# Mutating a helical minibinder against the Pam3 baseplate plug protein

The target was a cyanophage protein containing the Pam3 baseplate plug gp18 domain. Its binding site ran across several strands and the neighbouring loops, where hydrophobic side chains lay among arginines and other polar residues.

Target sequence: MKRIPLRPVPAQTLSVVLSGQNCQIAVHQKSTGLYLDLELDNAPIVTTVLCHDRVRLVRAAYLGFVGDLAFVDTQGHADPQYQDLGSRFVLAYLEPLEL

The starting binder, 94 residues long: GLSVAEQIRAYLKSKKAKKFLKKFMKKNKKKTKKLLKKIKKAKKEEDVVNTAFELAQFVQHNVDPGLAAEAHAFMGELYKIMAKYNRKLFKEIQ

Co-folded model of the target and the binder:
């Protein structure tokens, strides 16, 4: 399990290499919750997925992403919001062997 | 206590979930019925959880704006139950 560093801002995009995969991750806050986009080599894998505490965001192996992503509330069971990204609310990468 | 699969099925049979699903199915009947049958008939708990996630994603991407708040509440309750299934995966954050 690997932590993906995030900043406590309403919208951000970052590039990260996860199990040899060149990923672009966008995280953006809306009035209804925090949403995530994932691209692998500039191809969309998931788009505008609503983030919930400890709920896997990709899940389906046929999408071509090795591993999975999930937010974790390190202080309880609340769904993530931008104000505490990178501290209370952690974006985790789950490696294939952990699944 | 109830398994996560039993909790998902119980929630989907609840008055609140049925009220939302009735409204949502006005435009999305075929796929919604298919997913609900799959949840009902699944033998493995993992299949119930994966299909519940698929249902939540389908709702999110196909709900009309006028039903969005009810959809968010429906998805939130369903995701809260599913989170219990994955607790072992998140024992340690690195």
């Amino acid at each position: 399990m690997k932590r993906i560093p995030l900043r406590p801002v309403p919208a951000q995009t970052l590039s990260v290499v996860l199990s040899g995969q060149n990923c672009q991750i966008a995280v953006h806050q809306k009035s209804t919750g925090l949403y995530l986009d994932l691209e692998l080599d500039n191809a969309p894998i998931v788009t505008t997925v609503l983030c919930h505490d400890r709920v896997r965001l990709v899940r389906a192996a046929y999408l071509g992403f090795v591993g999975d992503l999930a937010f974790v509330d390190t202080q309880g069971h609340a769904d993530p919001q931008y104000q505490d990204l990178g501290s209370r609310f952690v974006l985790a990468y789950l490696e294939p062997l952990e699944l | 206590g109830l398994s996560v699969a039993e909790q998902i099925r119980a929630y989907l049979k609840s008055k609140k979930a049925k009220k939302f699903l009735k409204k949502f199915m006005k435009k999305n009947k075929k796929k919604t019925k298919k997913l609900l049958k799959k949840i009902k008939k699944a033998k493995k708990e993992e299949d119930v959880v994966n299909t519940a996630f698929e249902l939540a994603q389908f709702v999110q991407h196909n709900v009309d704006p006028g039903l969005a708040a009810e959809a968010h509440a429906f998805m939130g309750e369903l995701y809260k139950i599913m989170a219990k299934y994955n607790r072992k995966l998140f024992k340690e954050i690195q």

All structures here were modelled, and every verdict on binding is a prediction drawn from them rather than a measurement. Each step made one mutation in the working design, meaning the best-ranked binder up to that point.

## Step 1: Glutamate in place of His72

Glutamate in place of His72, in the binder's fourth helix, weakened predicted binding. The histidine had rested against the target's Thr32 and hydrogen-bonded to its backbone. The mutant could not be placed on the target reliably, so its contacts were unknown, though losing the ring's interactions was a plausible cost. His72 stayed.

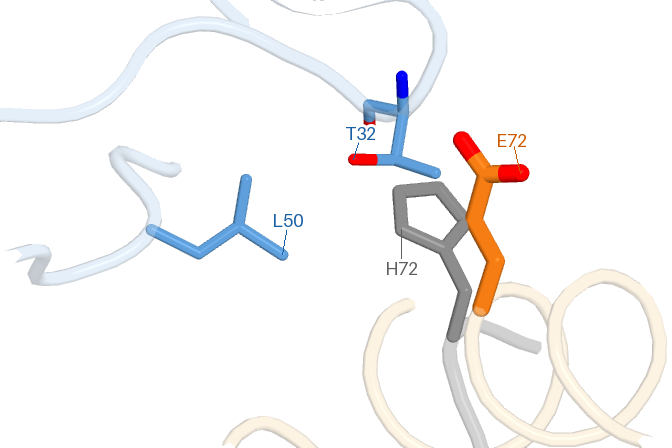
Glutamate in place of His72 near target Thr32 and Leu50, with the old side chain gray, the new one orange and target residues blue. Only one of the repeated predictions is pictured each time, with dashes for its possible hydrogen bonds; the text follows the consensus of the predictions, so the two can differ.

## Step 2: Threonine in place of Gly76

One turn along the same helix, threonine in place of Gly76 left the ranking about level. Glycine had only grazed the target's His52, and threonine merely brushed His52 and Asp79. There seemed to be room for a small side chain but little for it to grip, and the mutation was not kept.

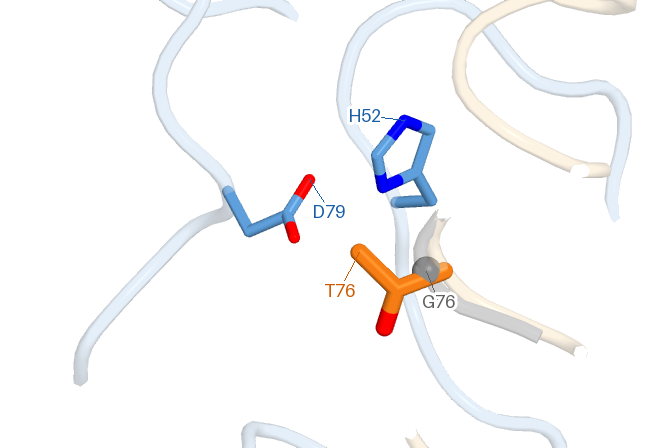
Threonine in place of Gly76, beside target His52 and Asp79.

## Step 3: Histidine in place of Glu92

Predicted affinity increased with histidine in place of Glu92, in the loop at the binder's C-terminal end. Neither residue made a lasting contact with the target, so the contacts did not explain the gain. His92 became part of the working design.

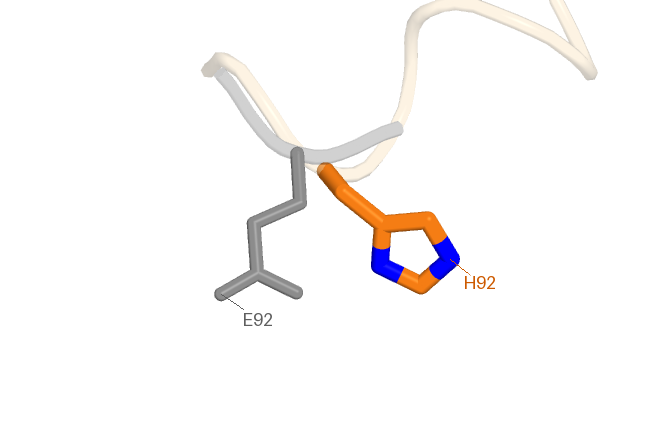
Histidine in place of Glu92, with no target residue near enough to be drawn.

## Step 4: Glutamine in place of Phe90

With glutamine in place of Phe90, late in helix 4, the design ranked lower. The phenylalanine had nestled among five target residues: Met1, Arg54, Ala70, Val72 and Leu94. Glutamine held on to Arg54 alone, adding a hydrogen bond to it. Nearby, the binder's Leu89 moved from target Glu98 to Arg54, and its His92 met target Met1.

These new contacts apparently could not repay the loss of an aromatic ring from a largely hydrophobic patch. Phe90 was retained.

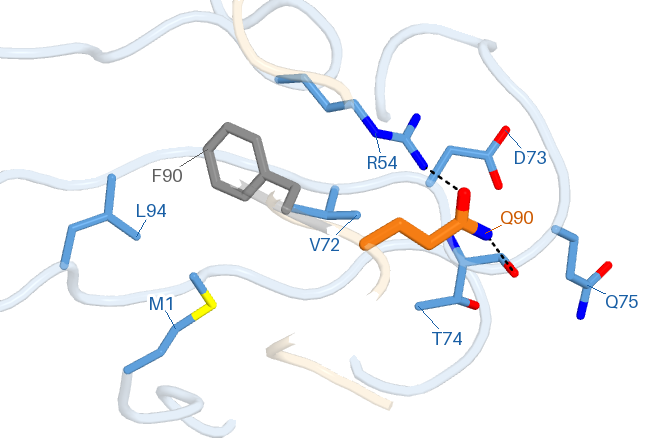
Glutamine in place of Phe90, with target residues including Met1, Arg54, Val72 and Leu94.

## Step 5: Leucine in place of Phe90

Leucine in place of Phe90 was inferior by the score. Leucine preserves hydrophobic character, but it is smaller than phenylalanine and lacks its flat face. No trustworthy arrangement of the complex emerged, so the outcome could only suggest that this patch needed more than a greasy side chain.

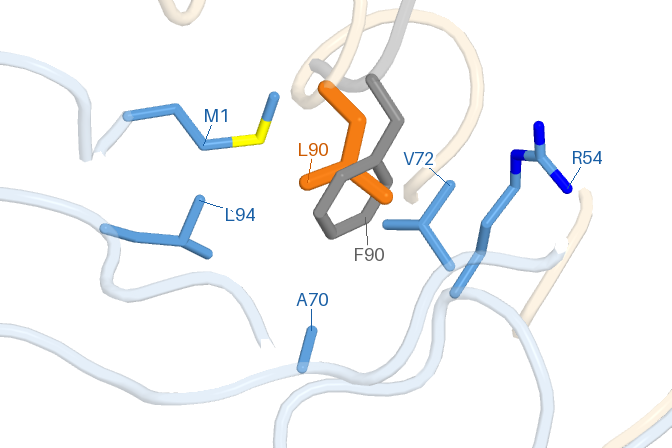
Leucine in place of Phe90, shown with target Met1, Arg54, Ala70, Val72 and Leu94.

## Step 6: Glutamine in place of Glu46

In the binder's third helix, glutamine in place of Glu46 decreased predicted affinity. Both side chains made only glancing contact with the target's Arg56, so direct contacts gave no clear reason. The mutation removed a negative charge while nearly preserving shape, and it may have cost some longer-range attraction to the site's arginines. Glu46 remained.

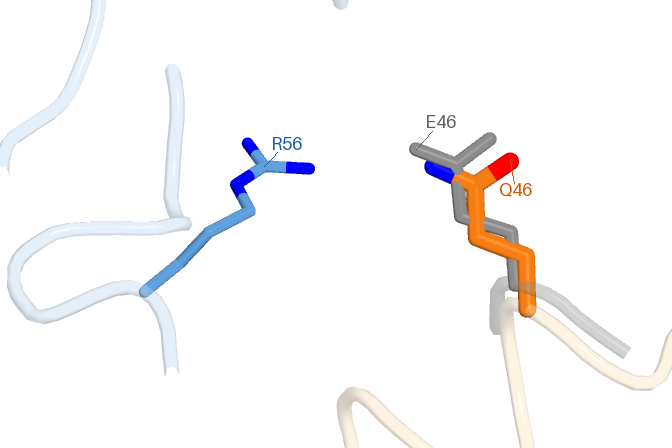
Glutamine in place of Glu46, near target Arg56.

## Step 7: Valine in place of Phe90

The modelled interaction got weaker with valine in place of Phe90. Valine reached the target's Arg54 and Val72 but gave up Met1, Ala70 and Leu94, while the binder's Leu89 lost touch with target Glu98. Together with the glutamine and leucine results, this suggested that the patch favored a side chain both nonpolar and broad enough to span it. The working design kept its phenylalanine.

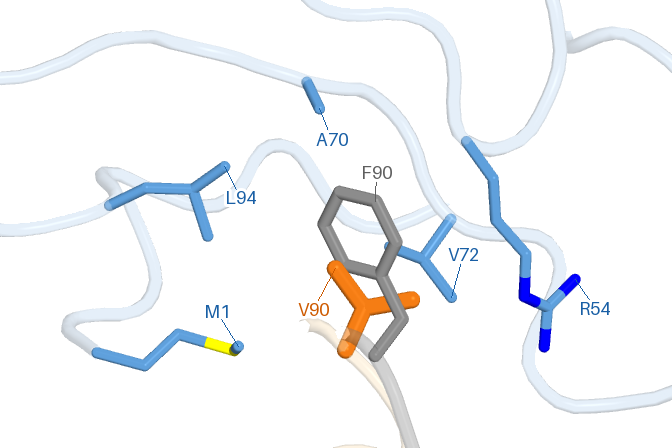
Valine in place of Phe90, among target Met1, Arg54, Ala70, Val72 and Leu94.

## Step 8: Aspartate in place of Asn86

Aspartate in place of Asn86, in helix 4, made predicted binding far stronger. The asparagine had hydrogen-bonded to the backbone of target Arg54 and leaned on Arg56. Aspartate lay against Val55 and Arg56, hydrogen-bonded to the Arg56 backbone and formed a salt bridge with Arg59. The binder's Leu89 also traded target Leu94 and Glu98 for Arg56 and Leu99, and its His92 gained contact with target Met1.

Asparagine and aspartate are almost the same size, so the likely cause was the arrival of a negative charge beside a cluster of arginines. Asp86 was carried forward.

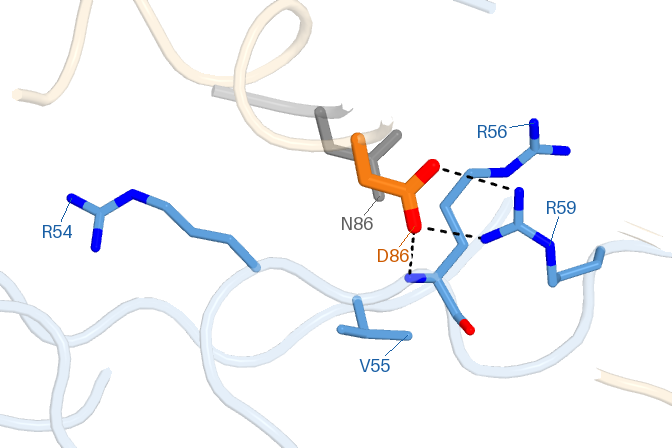
Aspartate in place of Asn86, with target Arg54, Val55, Arg56 and Arg59.

## Step 9: Aspartate in place of Gln60

The design ranked higher with aspartate in place of Gln60, in helix 3. Glutamine had hydrogen-bonded to the backbone of target Thr48, whereas aspartate sat against Tyr35 and hydrogen-bonded to it. The binder's neighbouring His61 switched its own hydrogen bond from the backbone of target Thr47 to that of Thr48. Farther off, binder Phe53 gained contact with target Val55, while binder His72 lost its bond to Thr32 and binder Tyr79 its contact with Leu50.

A carboxylate is a good acceptor for a tyrosine hydroxyl, and the gain may have come from engaging Tyr35 while His61 took over at Thr48. Asp60 joined the working design.

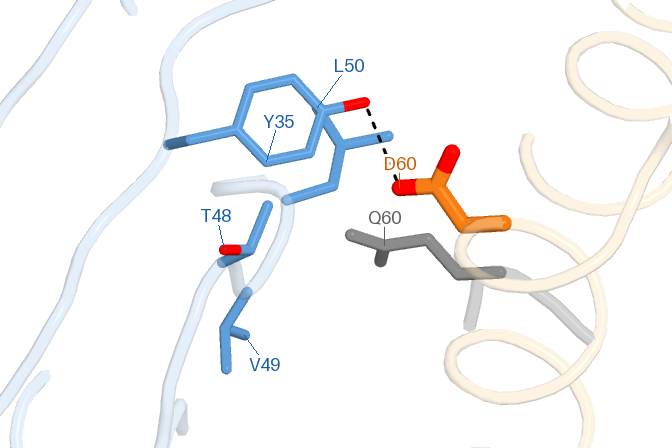
Aspartate in place of Gln60, alongside target Tyr35, Thr48, Val49 and Leu50.

## Step 10: Glutamine in place of Asn50

Predicted affinity was essentially unchanged by glutamine in place of Asn50, also in helix 3. The longer amide gave up a hydrogen bond to target Arg59 and settled against target Ala60. The binder's Glu46 picked up a salt bridge to Arg59, while its Gln57 lost contact with target Val49. Gains and losses seemed to cancel, and Asn50 stayed.

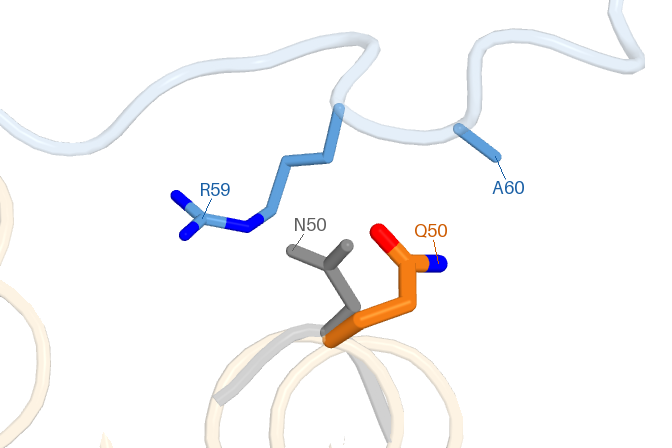
Glutamine in place of Asn50, next to target Arg59 and Ala60.

## Step 11: Glutamine in place of Leu89

Glutamine in place of Leu89, near the end of helix 4, lowered predicted affinity. In the working design, leucine lay along the target's Arg56, but glutamine touched Leu94 instead. A polar amide is a poor partner for a leucine side chain, which may have contributed to the decline. The mutation was dropped.

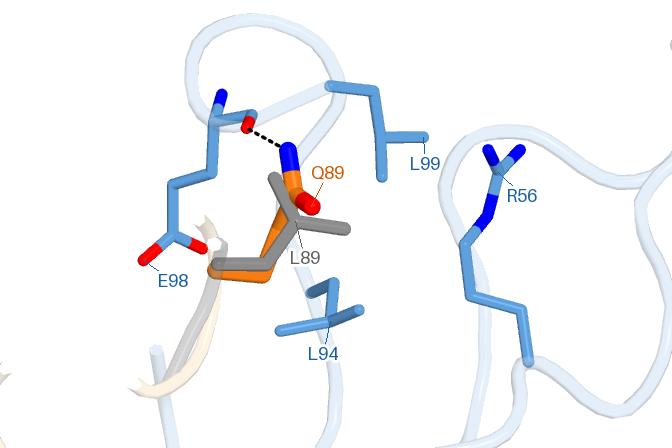
Glutamine in place of Leu89, with target Arg56, Leu94, Glu98 and Leu99.

## Step 12: Methionine in place of Ala83

Methionine in place of Ala83, in helix 4, ranked about the same as the working design. Alanine had skimmed the target's Asp53, Arg54 and Val55, and methionine made fuller contact with the last two. Binder Asp86 and Leu89 gained contacts with target Val55 and Leu99 respectively, but binder Met75 came away from target Leu50. The extra packing brought no clear predicted benefit, so alanine was kept.

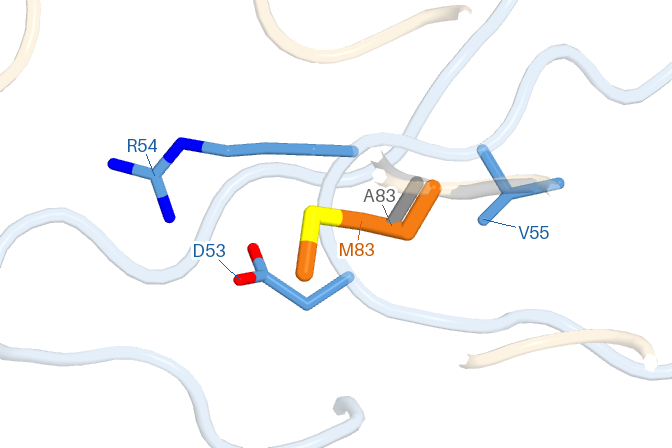
Methionine in place of Ala83, facing target Asp53, Arg54 and Val55.

## Step 13: Glutamate in place of Tyr79

Predicted binding was far weaker with glutamate in place of the binder's Tyr79, in helix 4. Tyrosine had covered the target's His52 and Val55, and glutamate retained only His52. A new hydrogen bond appeared between binder Gln57 and the backbone of target Leu50.

The charge may have been the problem. A carboxylate is costly to shield from water without a partner, and the target's own Asp53 and Asp79 were nearby. This mutation was discarded.

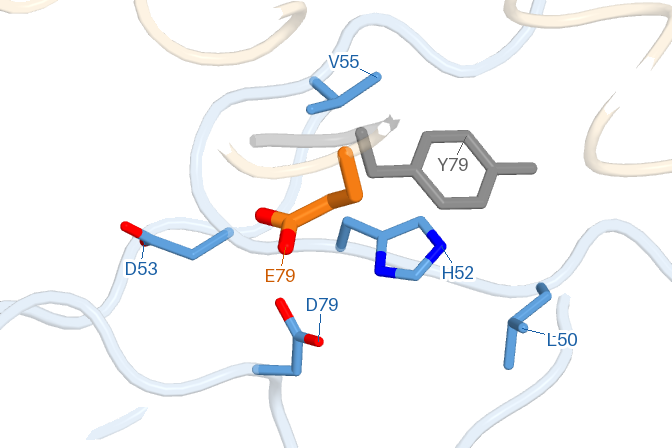
Glutamate in place of binder Tyr79, near target Leu50, His52, Asp53, Val55 and Asp79.

## Step 14: Serine in place of Tyr79

Serine in place of Tyr79 strengthened the modelled interaction. It stayed against the target's His52 and added a hydrogen bond to it, while the binder's Met82 took over the contact with target Val55. Target Leu50 gained a backbone hydrogen bond from binder Gln57 and packing from binder Asp60. In exchange, target Arg56 lost its backbone bond to binder Asp86 and its contact with binder Leu89.

A small, neutral hydroxyl group may have satisfied His52 while letting the surrounding residues settle more snugly. The result also argued that losing the ring was not, by itself, the trouble with glutamate. Ser79 was adopted.

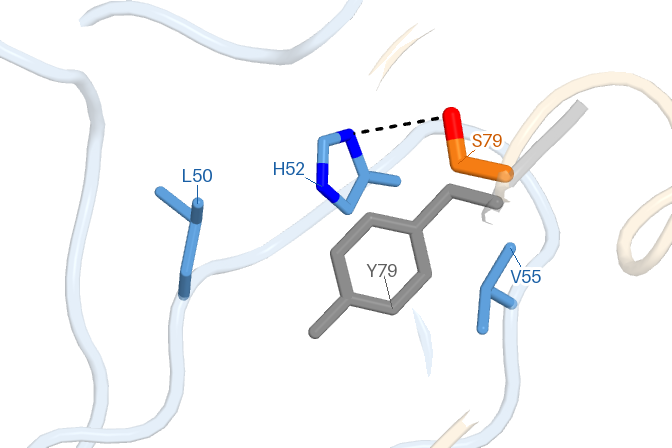
Serine in place of Tyr79, with target Leu50, His52 and Val55.

## Step 15: Glutamine in place of Ser79

With glutamine in place of the new Ser79, the design ranked far lower. Glutamine still touched and hydrogen-bonded to target His52, but the surrounding changes largely reversed. Binder Gln57 and Asp60 lost their hold on target Leu50, and binder Met82 left Val55. Binder Asp86 and Leu89 recovered their earlier interactions with target Arg56, and binder His61 gained packing against Thr48.

Since both residues bonded to His52, length looked like the important difference, with the longer side chain perhaps disturbing the fit around it. Ser79 remained.

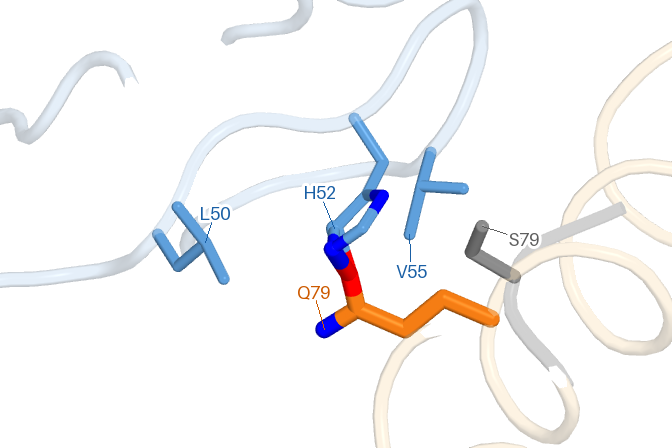
Glutamine in place of Ser79, beside target Leu50, His52 and Val55.

## Step 16: Tyrosine in place of His72

Tyrosine in place of His72 made no appreciable difference to predicted binding. The larger ring kept the contact with target Thr32 and extended to Leu50, but the binder's Met75 lost its own contact with that leucine. One side chain apparently just stood in for another, and the histidine was retained.

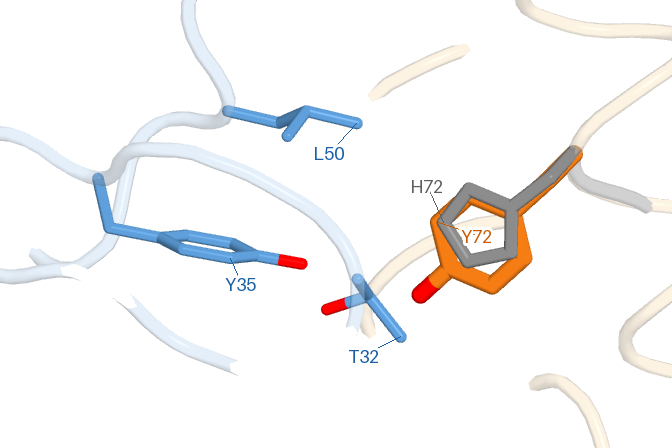
Tyrosine in place of His72, near target Thr32, Tyr35 and Leu50.

## Step 17: Asparagine in place of Leu89

Predicted affinity decreased with asparagine in place of Leu89. By now the leucine rested on target Leu94. Asparagine kept that contact and added a hydrogen bond to the backbone of target Glu98, while binder Asp86 exchanged a salt bridge with target Arg56 for a bond to its backbone. That exchange may have hurt, but the decline with both amides at position 89 pointed to a preference for a nonpolar side chain. Leu89 stayed.

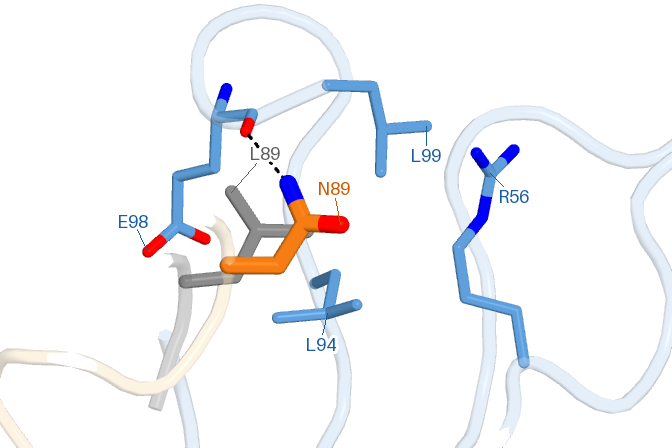
Asparagine in place of Leu89, shown with target Arg56, Leu94, Glu98 and Leu99.

## The final design

The best design was the one from step 14, with aspartate in place of Gln60, serine in place of Tyr79, aspartate in place of Asn86 and histidine in place of Glu92. It ranked far higher than the starting binder, and its interface was predicted with confidence.

Final sequence: GLSVAEQIRAYLKSKKAKKFLKKFMKKNKKKTKKLLKKIKKAKKEEDVVNTAFELAQFVDHNVDPGLAAEAHAFMGELSKIMAKYDRKLFKHIQ

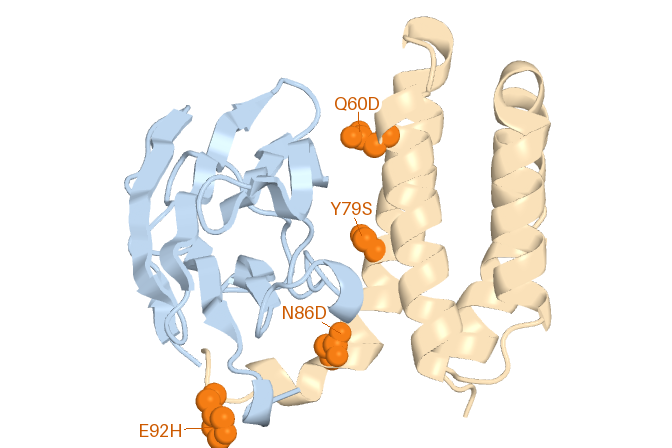
The final complex, with the target pale blue, the binder pale orange and the side chains that differ from the start as orange spheres.

## What this target wants from a binder

The predictions favored two helices laid across the site, with a hydrophobic anchor at one end. Phenylalanine at binder position 90 spanned the target's Met1, Arg54, Ala70, Val72 and Leu94, and outranked all three replacements. Beside it, leucine at 89 ranked above both amides. Binder Phe53 covered another patch, made of target Val49, Val55, Leu57 and Arg59, and the binder's Met75, Met82 and Ile93 added packing, though none of these four was varied.

Negative charge was favored where it had a partner. Aspartate at binder position 86, which ended up paired with target Arg56 and Arg59, gave the largest predicted gain, and aspartate at 60 suited target Tyr35. Glutamate at 46 and histidine at 92 were also preferred, for reasons the contacts left open. Position 79 did best with a small, neutral serine bonded to target His52, and position 72 accepted either histidine or tyrosine against target Thr32.

By these predictions, the things to avoid were smaller or polar residues at 90, amides at 89, glutamate at 72 and, above all, glutamate or glutamine at 79. An added hydrogen bond or extra packing often brought no predicted gain when it came at the expense of a neighbour's contact.